# Reading the interface of a minibinder against a viral head-tail joining protein

The starting design was a helical minibinder of 86 residues, set against a head-tail joining protein from a viral metagenome.

Target sequence, possibly one domain of the protein: MSYNSLLIELCDLVQVTETKWGDRTETTTAGVPCRFVWKQRIVRNMQGEEQMSVGRVFFKTGVTIKATTKILFDGERFAVLQIRKPADSTARHHIEVDIA

Starting design: SAEEEAVAATKREIVAALIEEARILLQLINDPAGAREPARRLPRSLRSSSPAQKRSRIRQIFAVLADGLGPEESREVASVLDGMPQ

Helix 1 of the binder ran along the target, with I14 against target Y3, L6, R35 and F58, and with E13 and E21 forming salt bridges to target R41 and R35, respectively. Binder residues 43 to 45 met the target around F73 and D74, while helix 4 lay against target L6, I8 and E9.

All structures and effects on binding here were computed predictions, not measurements. Each variant was built on the template, meaning the best design up to that point. Residues belong to the binder unless marked as the target's.

## 1. E13Q+E21R

E13Q+E21R had far lower predicted affinity than the starting design. No reliable bound arrangement emerged. Both glutamates had paired with target arginines, so neutralizing one and reversing the other probably removed attraction and added repulsion.

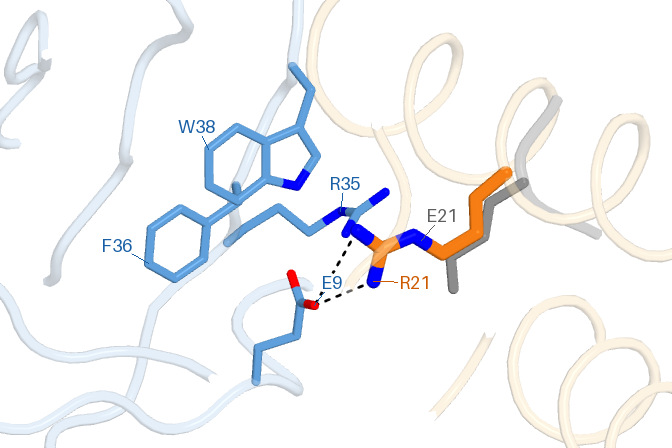
E21R near target E9, R35 and W38, with the old side chain gray, the new one orange and target residues blue. Here and below, any dashes link polar atoms that lie close in one sampled model; a bond that most other predictions lack is treated as absent in the text.

## 2. K11E+L18N+P43K+R57K

K11E+L18N+P43K+R57K underperformed the template in silico. Position 11 traded a hydrogen bond to the target M1 backbone for one to target H93, and the polar N18 lost leucine's packing on target I8. Neither new lysine held a steady contact, leaving them without the earlier links to target F73, I8 and E9. Any of these losses could have contributed.

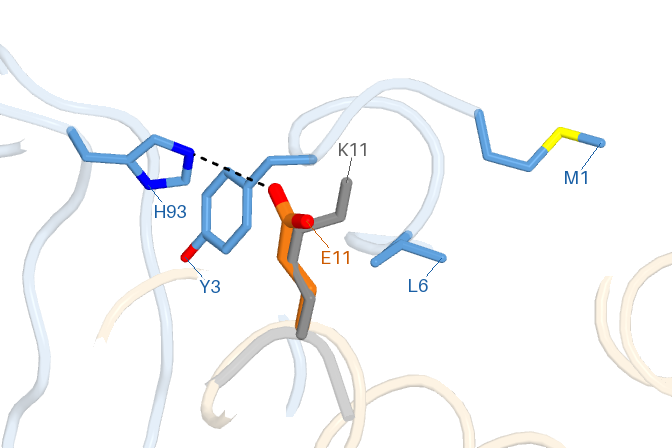
K11E with target M1, Y3, L6 and H93.

## 3. V7Q+E21D

V7Q+E21D left predicted affinity essentially unchanged and was not kept. V7 had rested on target D88, whereas Q7 only grazed target R92. The shorter D21 preserved the salt bridge to target R35, suggesting that charge mattered more than length there.

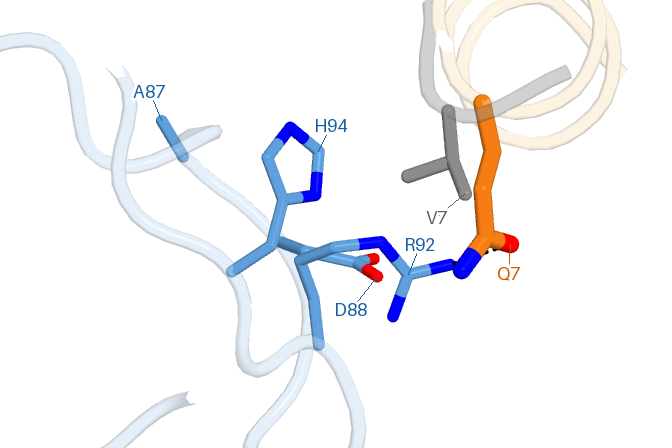
V7Q with target D88, R92 and H94.

## 4. T10S+R41Q

T10S+R41Q was predicted to strengthen binding and became the template. S10 kept threonine's contacts with target F58 and E96, and hydrogen-bonded to target H94 where threonine had only packed. Nearby, E13 gained a salt bridge to target R56, and A6 met target P86.

Binder position 41, in helix 2, merely brushed target W38 before and after. Dropping threonine's methyl group may have let helix 1 settle better, although neither substitution was tested alone.

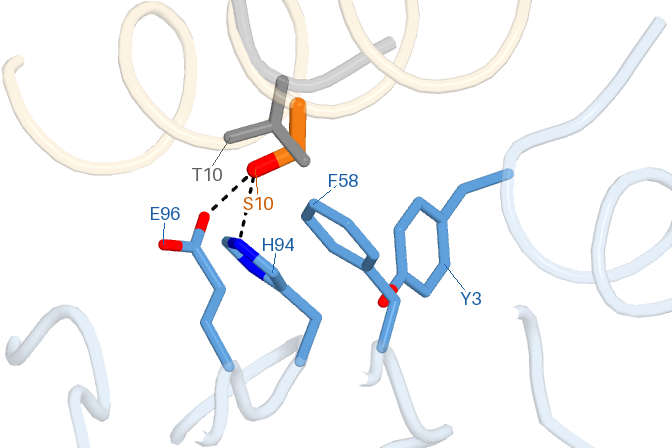
T10S with target F58, H94 and E96.

## 5. E21P+S45P

With E21P+S45P, predicted affinity was far lower. The binder could not be placed with confidence. Proline lacks a backbone amide hydrogen and may have distorted helices 1 and 3, besides removing the side chains that engaged target R35 and D74.

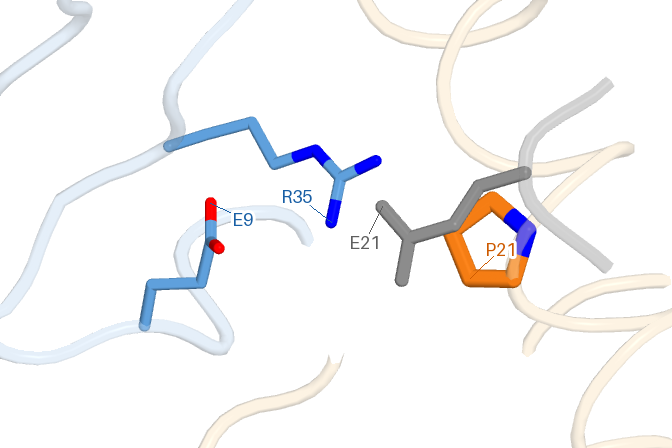
E21P beside target E9 and R35.

## 6. E21L

E21L alone was predicted to weaken binding. Leucine made only glancing contact with target R35, and both L18 and R57 came off target I8. The glutamate had sat near the like charge of target E9, but its salt bridge to target R35 apparently outweighed that repulsion.

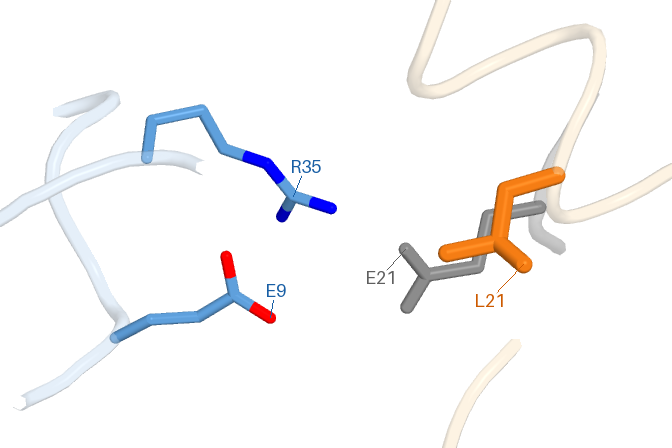
E21L beside target E9 and R35.

## 7. E21Q

E21Q underperformed the template in silico by a wide margin. Glutamine has nearly glutamate's shape without its charge, and it only skimmed target E9 and R35, again pointing to the salt bridge. The contacts did not explain why it fared worse than leucine.

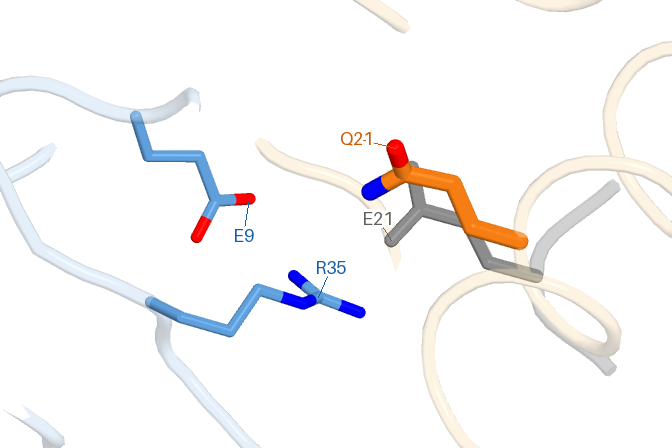
E21Q beside target E9 and R35.

## 8. E21S+S45K

E21S+S45K gave much lower predicted affinity. S21 hydrogen-bonded to target R35, probably a poor replacement for a charged pair. K45 kept the backbone hydrogen bond to target D74 but lost the one made by serine's hydroxyl.

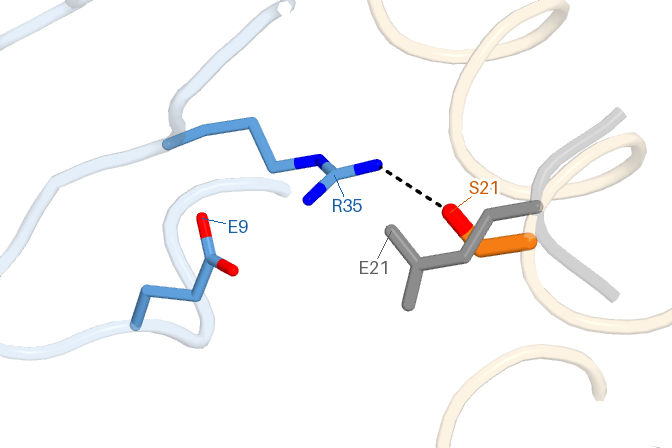
E21S beside target E9 and R35.

## 9. K11R

K11R lowered predicted affinity. Lysine had lain along target Y3 and L6 and hydrogen-bonded to the target M1 backbone, whereas arginine simply rested against that methionine. Since the charge was unchanged, the broad guanidinium group probably fitted less well than lysine's slim tip.

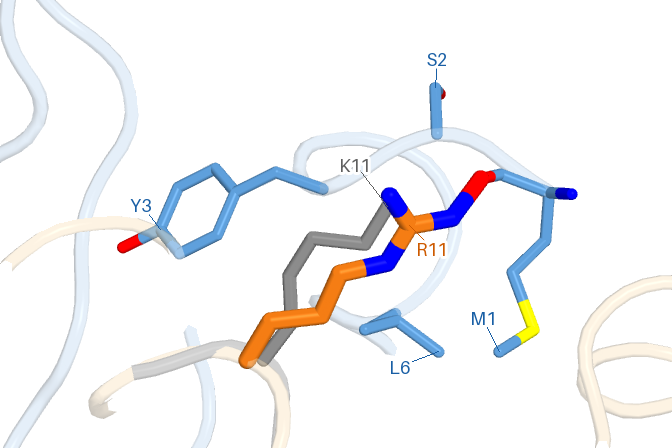
K11R with target M1, Y3 and L6.

## 10. E3D+A17D+E21L+R44K

E3D+A17D+E21L+R44K underperformed in silico. Position 3 gave up its hydrogen bond to target H93 and lay on target A87, while K44 lost the backbone hydrogen bond to target D74. D17 took over the salt bridge to target R35 that position 21 had lost, but relocating the charge was not enough in this combination.

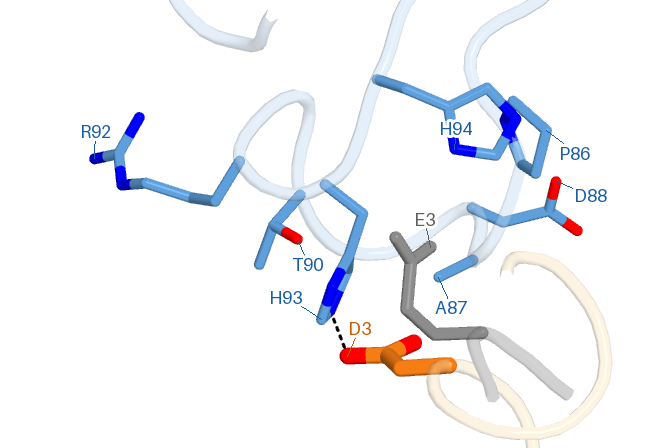
E3D with target A87, D88 and H93.

## 11. I14Y

I14Y was predicted to weaken binding severely. No dependable complex was obtained. Isoleucine had nestled among target Y3, L6, R35 and F58, a space probably too tight for an aromatic ring with a polar tip.

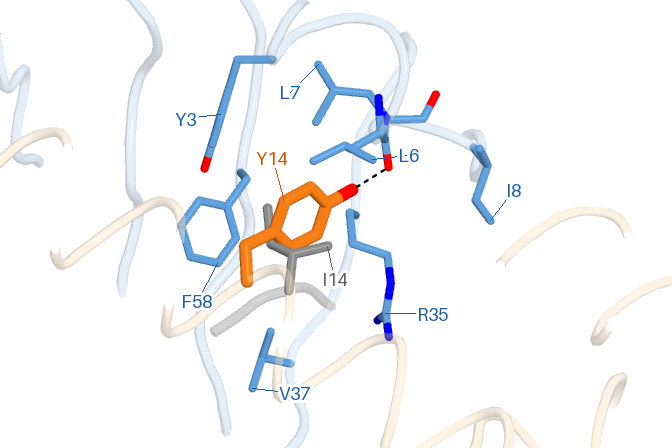
I14Y among target Y3, L6, R35 and F58.

## 12. E13A+R44E

Predicted affinity was far lower for E13A+R44E. Alanine lost the salt bridges to target R41 and R56 and the packing on target F58. E44 lost the backbone hydrogen bond to target D74 and brought a negative charge toward that acidic residue. Either change could have been costly.

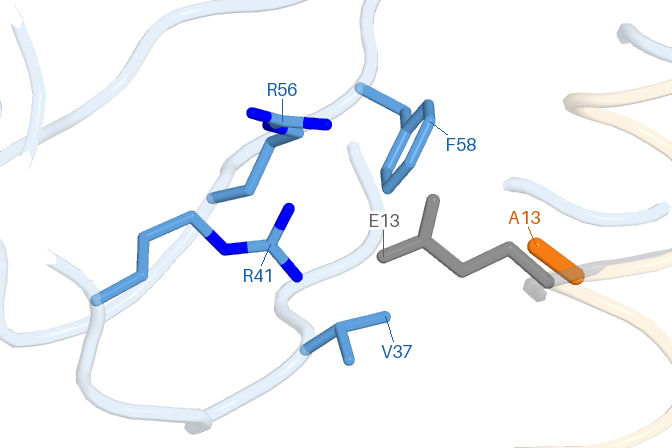
E13A with target R41, R56 and F58.

## 13. V7I+E13Q+E21K+R44N

V7I+E13Q+E21K+R44N greatly underperformed in silico. Its placement was too uncertain to read new contacts. As in variant 1, both glutamates facing target arginines were gone, a plausible cause that could not be separated from the changes at positions 7 and 44.

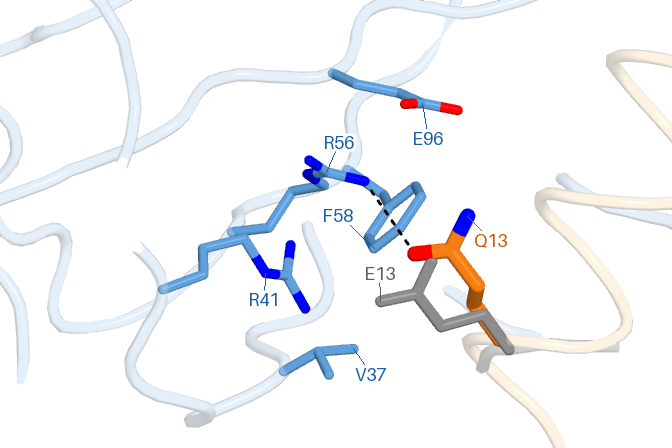
E13Q with target V37, R41, R56 and F58.

## 14. E3L

E3L raised predicted affinity and was carried forward. Glutamate had hydrogen-bonded to target H93, whereas leucine lay against the target loop of P86, A87 and D88. V7 also shifted from target H94 to H93. The nonpolar surfaces of proline and alanine likely gave leucine a good seat at the start of helix 1.

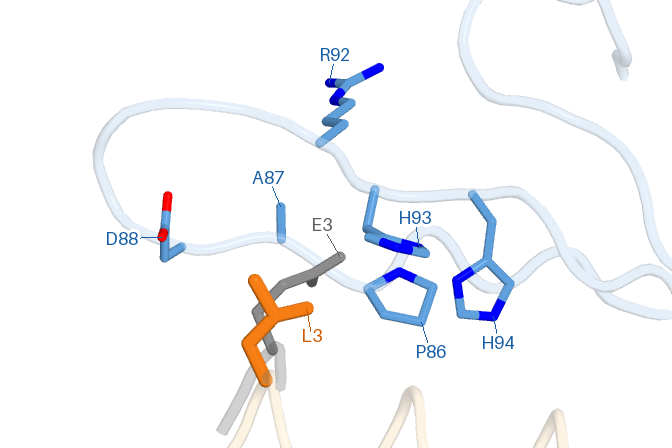
E3L with target P86, A87, D88 and H93.

## 15. L3F+A6E+I14W+E21K

L3F+A6E+I14W+E21K had far lower predicted affinity than the new template. No trustworthy binding mode was found. Bulk at position 14 and a lost acid at position 21 echoed earlier setbacks, and the larger residues at 3 and 6 may also have disturbed packing on target P86.

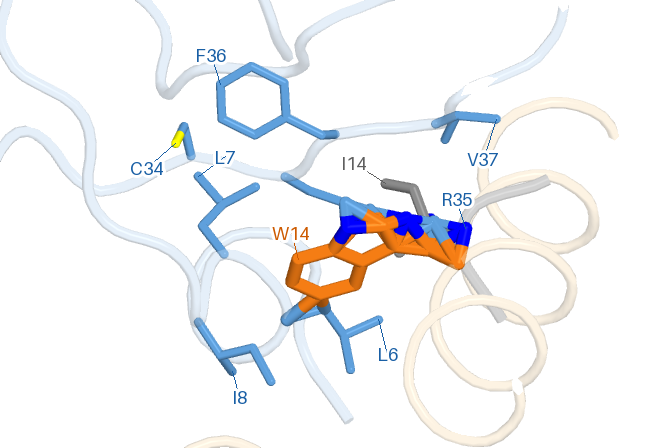
I14W among target L6, I8, R35 and V37.

## 16. E4D+V15I+L18Y+L65I

E4D+V15I+L18Y+L65I outperformed the template in silico and replaced it. Y18 retained leucine's contacts with target I8 and R35, and added both packing on target L6 and a hydrogen bond to its backbone. I15 stayed on target M1 but left target L6, while positions 4 and 65 still had little or no contact.

Tyrosine, able to cover a nonpolar patch and bond through its hydroxyl, offered the likeliest explanation, though its effect was not isolated.

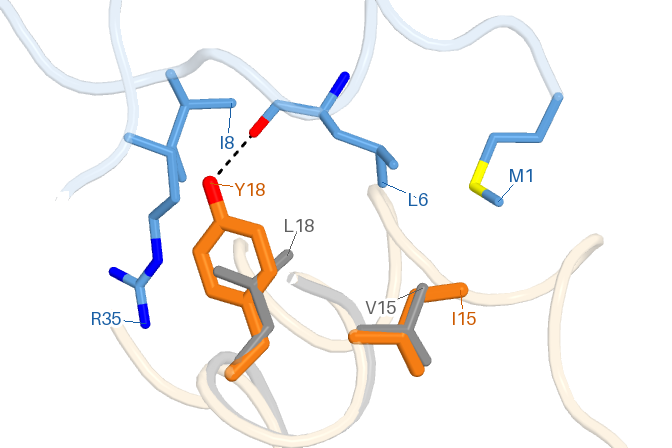
L18Y and V15I with target M1, L6, I8 and R35.

## 17. V7A+S10T+Y18L+I65A

V7A+S10T+Y18L+I65A was predicted to weaken binding sharply. T10 lacked serine's hydrogen bonds to target H94 and E96, and L18 lacked tyrosine's to target L6. The alanines scarcely reached the target. E13 also lost target R56, and L3 and A6 left target P86. This reversed much of what variant 4 had gained, consistent with position 10 influencing how helix 1 sat.

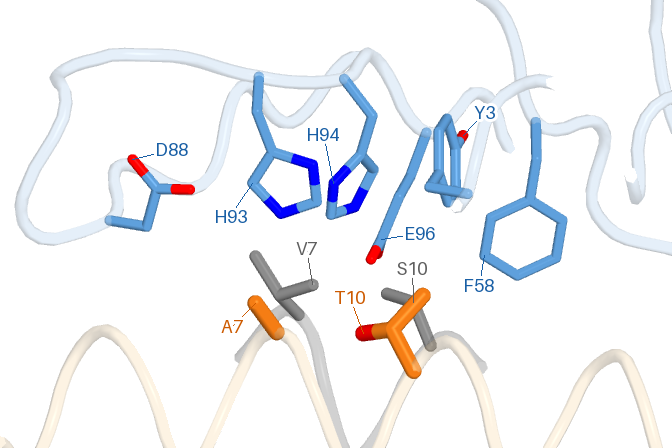
S10T and V7A with target F58, H93, H94 and E96.

## 18. A17P+Y18L+P43L+I65A

For A17P+Y18L+P43L+I65A, predicted affinity was much lower. P17 lost alanine's backbone hydrogen bond to target R35 and may have bent helix 1, while L18 no longer reached target L6 or I8. L43 abandoned proline's seat on target W38, F73 and D74, and neighboring R44 lost its backbone hydrogen bond. A65 made no lasting contact. The losses were too widespread to assign to one substitution.

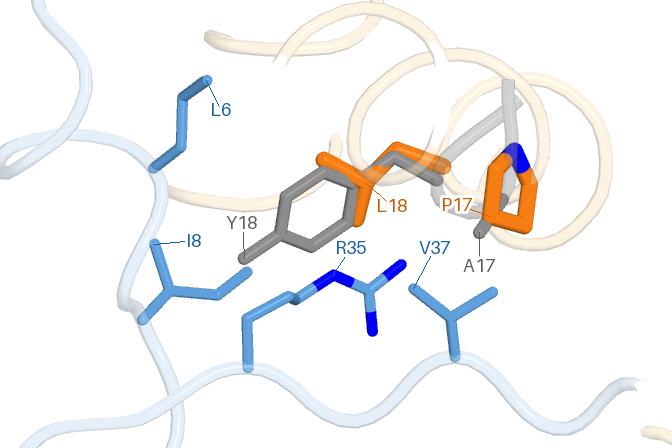
Y18L and A17P with target L6, I8, R35 and V37.

## 19. E13V+Y18M+Q60I+I65T

E13V+Y18M+Q60I+I65T underperformed the template in silico. V13 still touched target V37 but could not pair with target R41 and R56. M18 covered target I8 and R35 without tyrosine's hydrogen bond, I60 loosened the contact with target I8, and T65 remained peripheral. The missing polar interactions were a plausible cause.

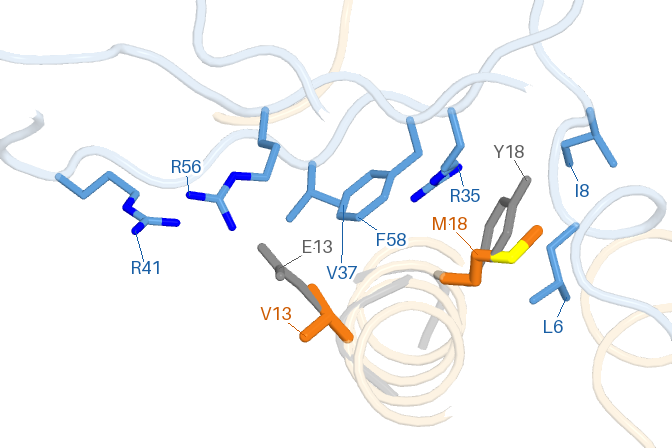
Y18M and E13V with target L6, I8, R35, R41 and R56.

## The resulting design and what the target wants

Variant 16 was the best overall, carrying E3L+E4D+T10S+V15I+L18Y+R41Q+L65I relative to the start. It far outperformed the starting design in silico, and its interface was predicted with confidence.

Final design: SALDEAVAASKREIIAAYIEEARILLQLINDPAGAREPARQLPRSLRSSSPAQKRSRIRQIFAVIADGLGPEESREVASVLDGMPQ

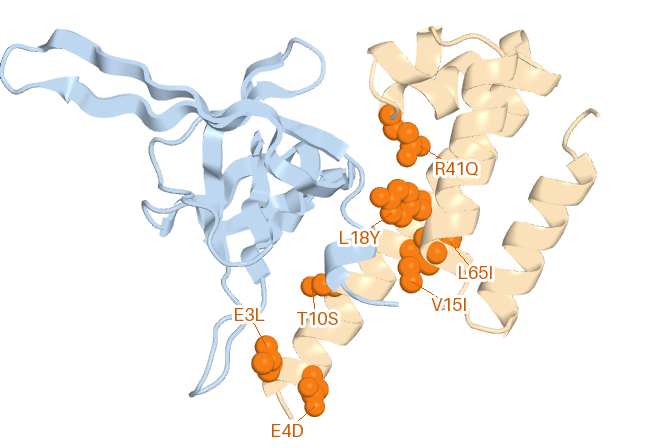
The final complex, with the target pale blue, the binder pale orange and side chains that differ from the start as orange spheres.

The predictions favored a binder whose helix 1 carried most of the interface and answered the target's arginines with acids: E13 for target R41 and R56, and E21 for target R35, where aspartate also appeared tolerable. Close packing came from isoleucine at 14, lysine at 11 along the target's N-terminus, and leucine at 3 on the target P86 loop. Serine at 10 and tyrosine at 18 added hydrogen bonds, although their support came only from combined substitutions. Beyond helix 1, the favored designs kept P43, R44 and S45 against the target around D74.

The predictions argued against neutral or positive residues at 21, aromatic bulk at 14 and arginine at 11. Less directly, they also disfavored removing the acid at 13, placing proline in the contacting helices and altering positions 43 to 45.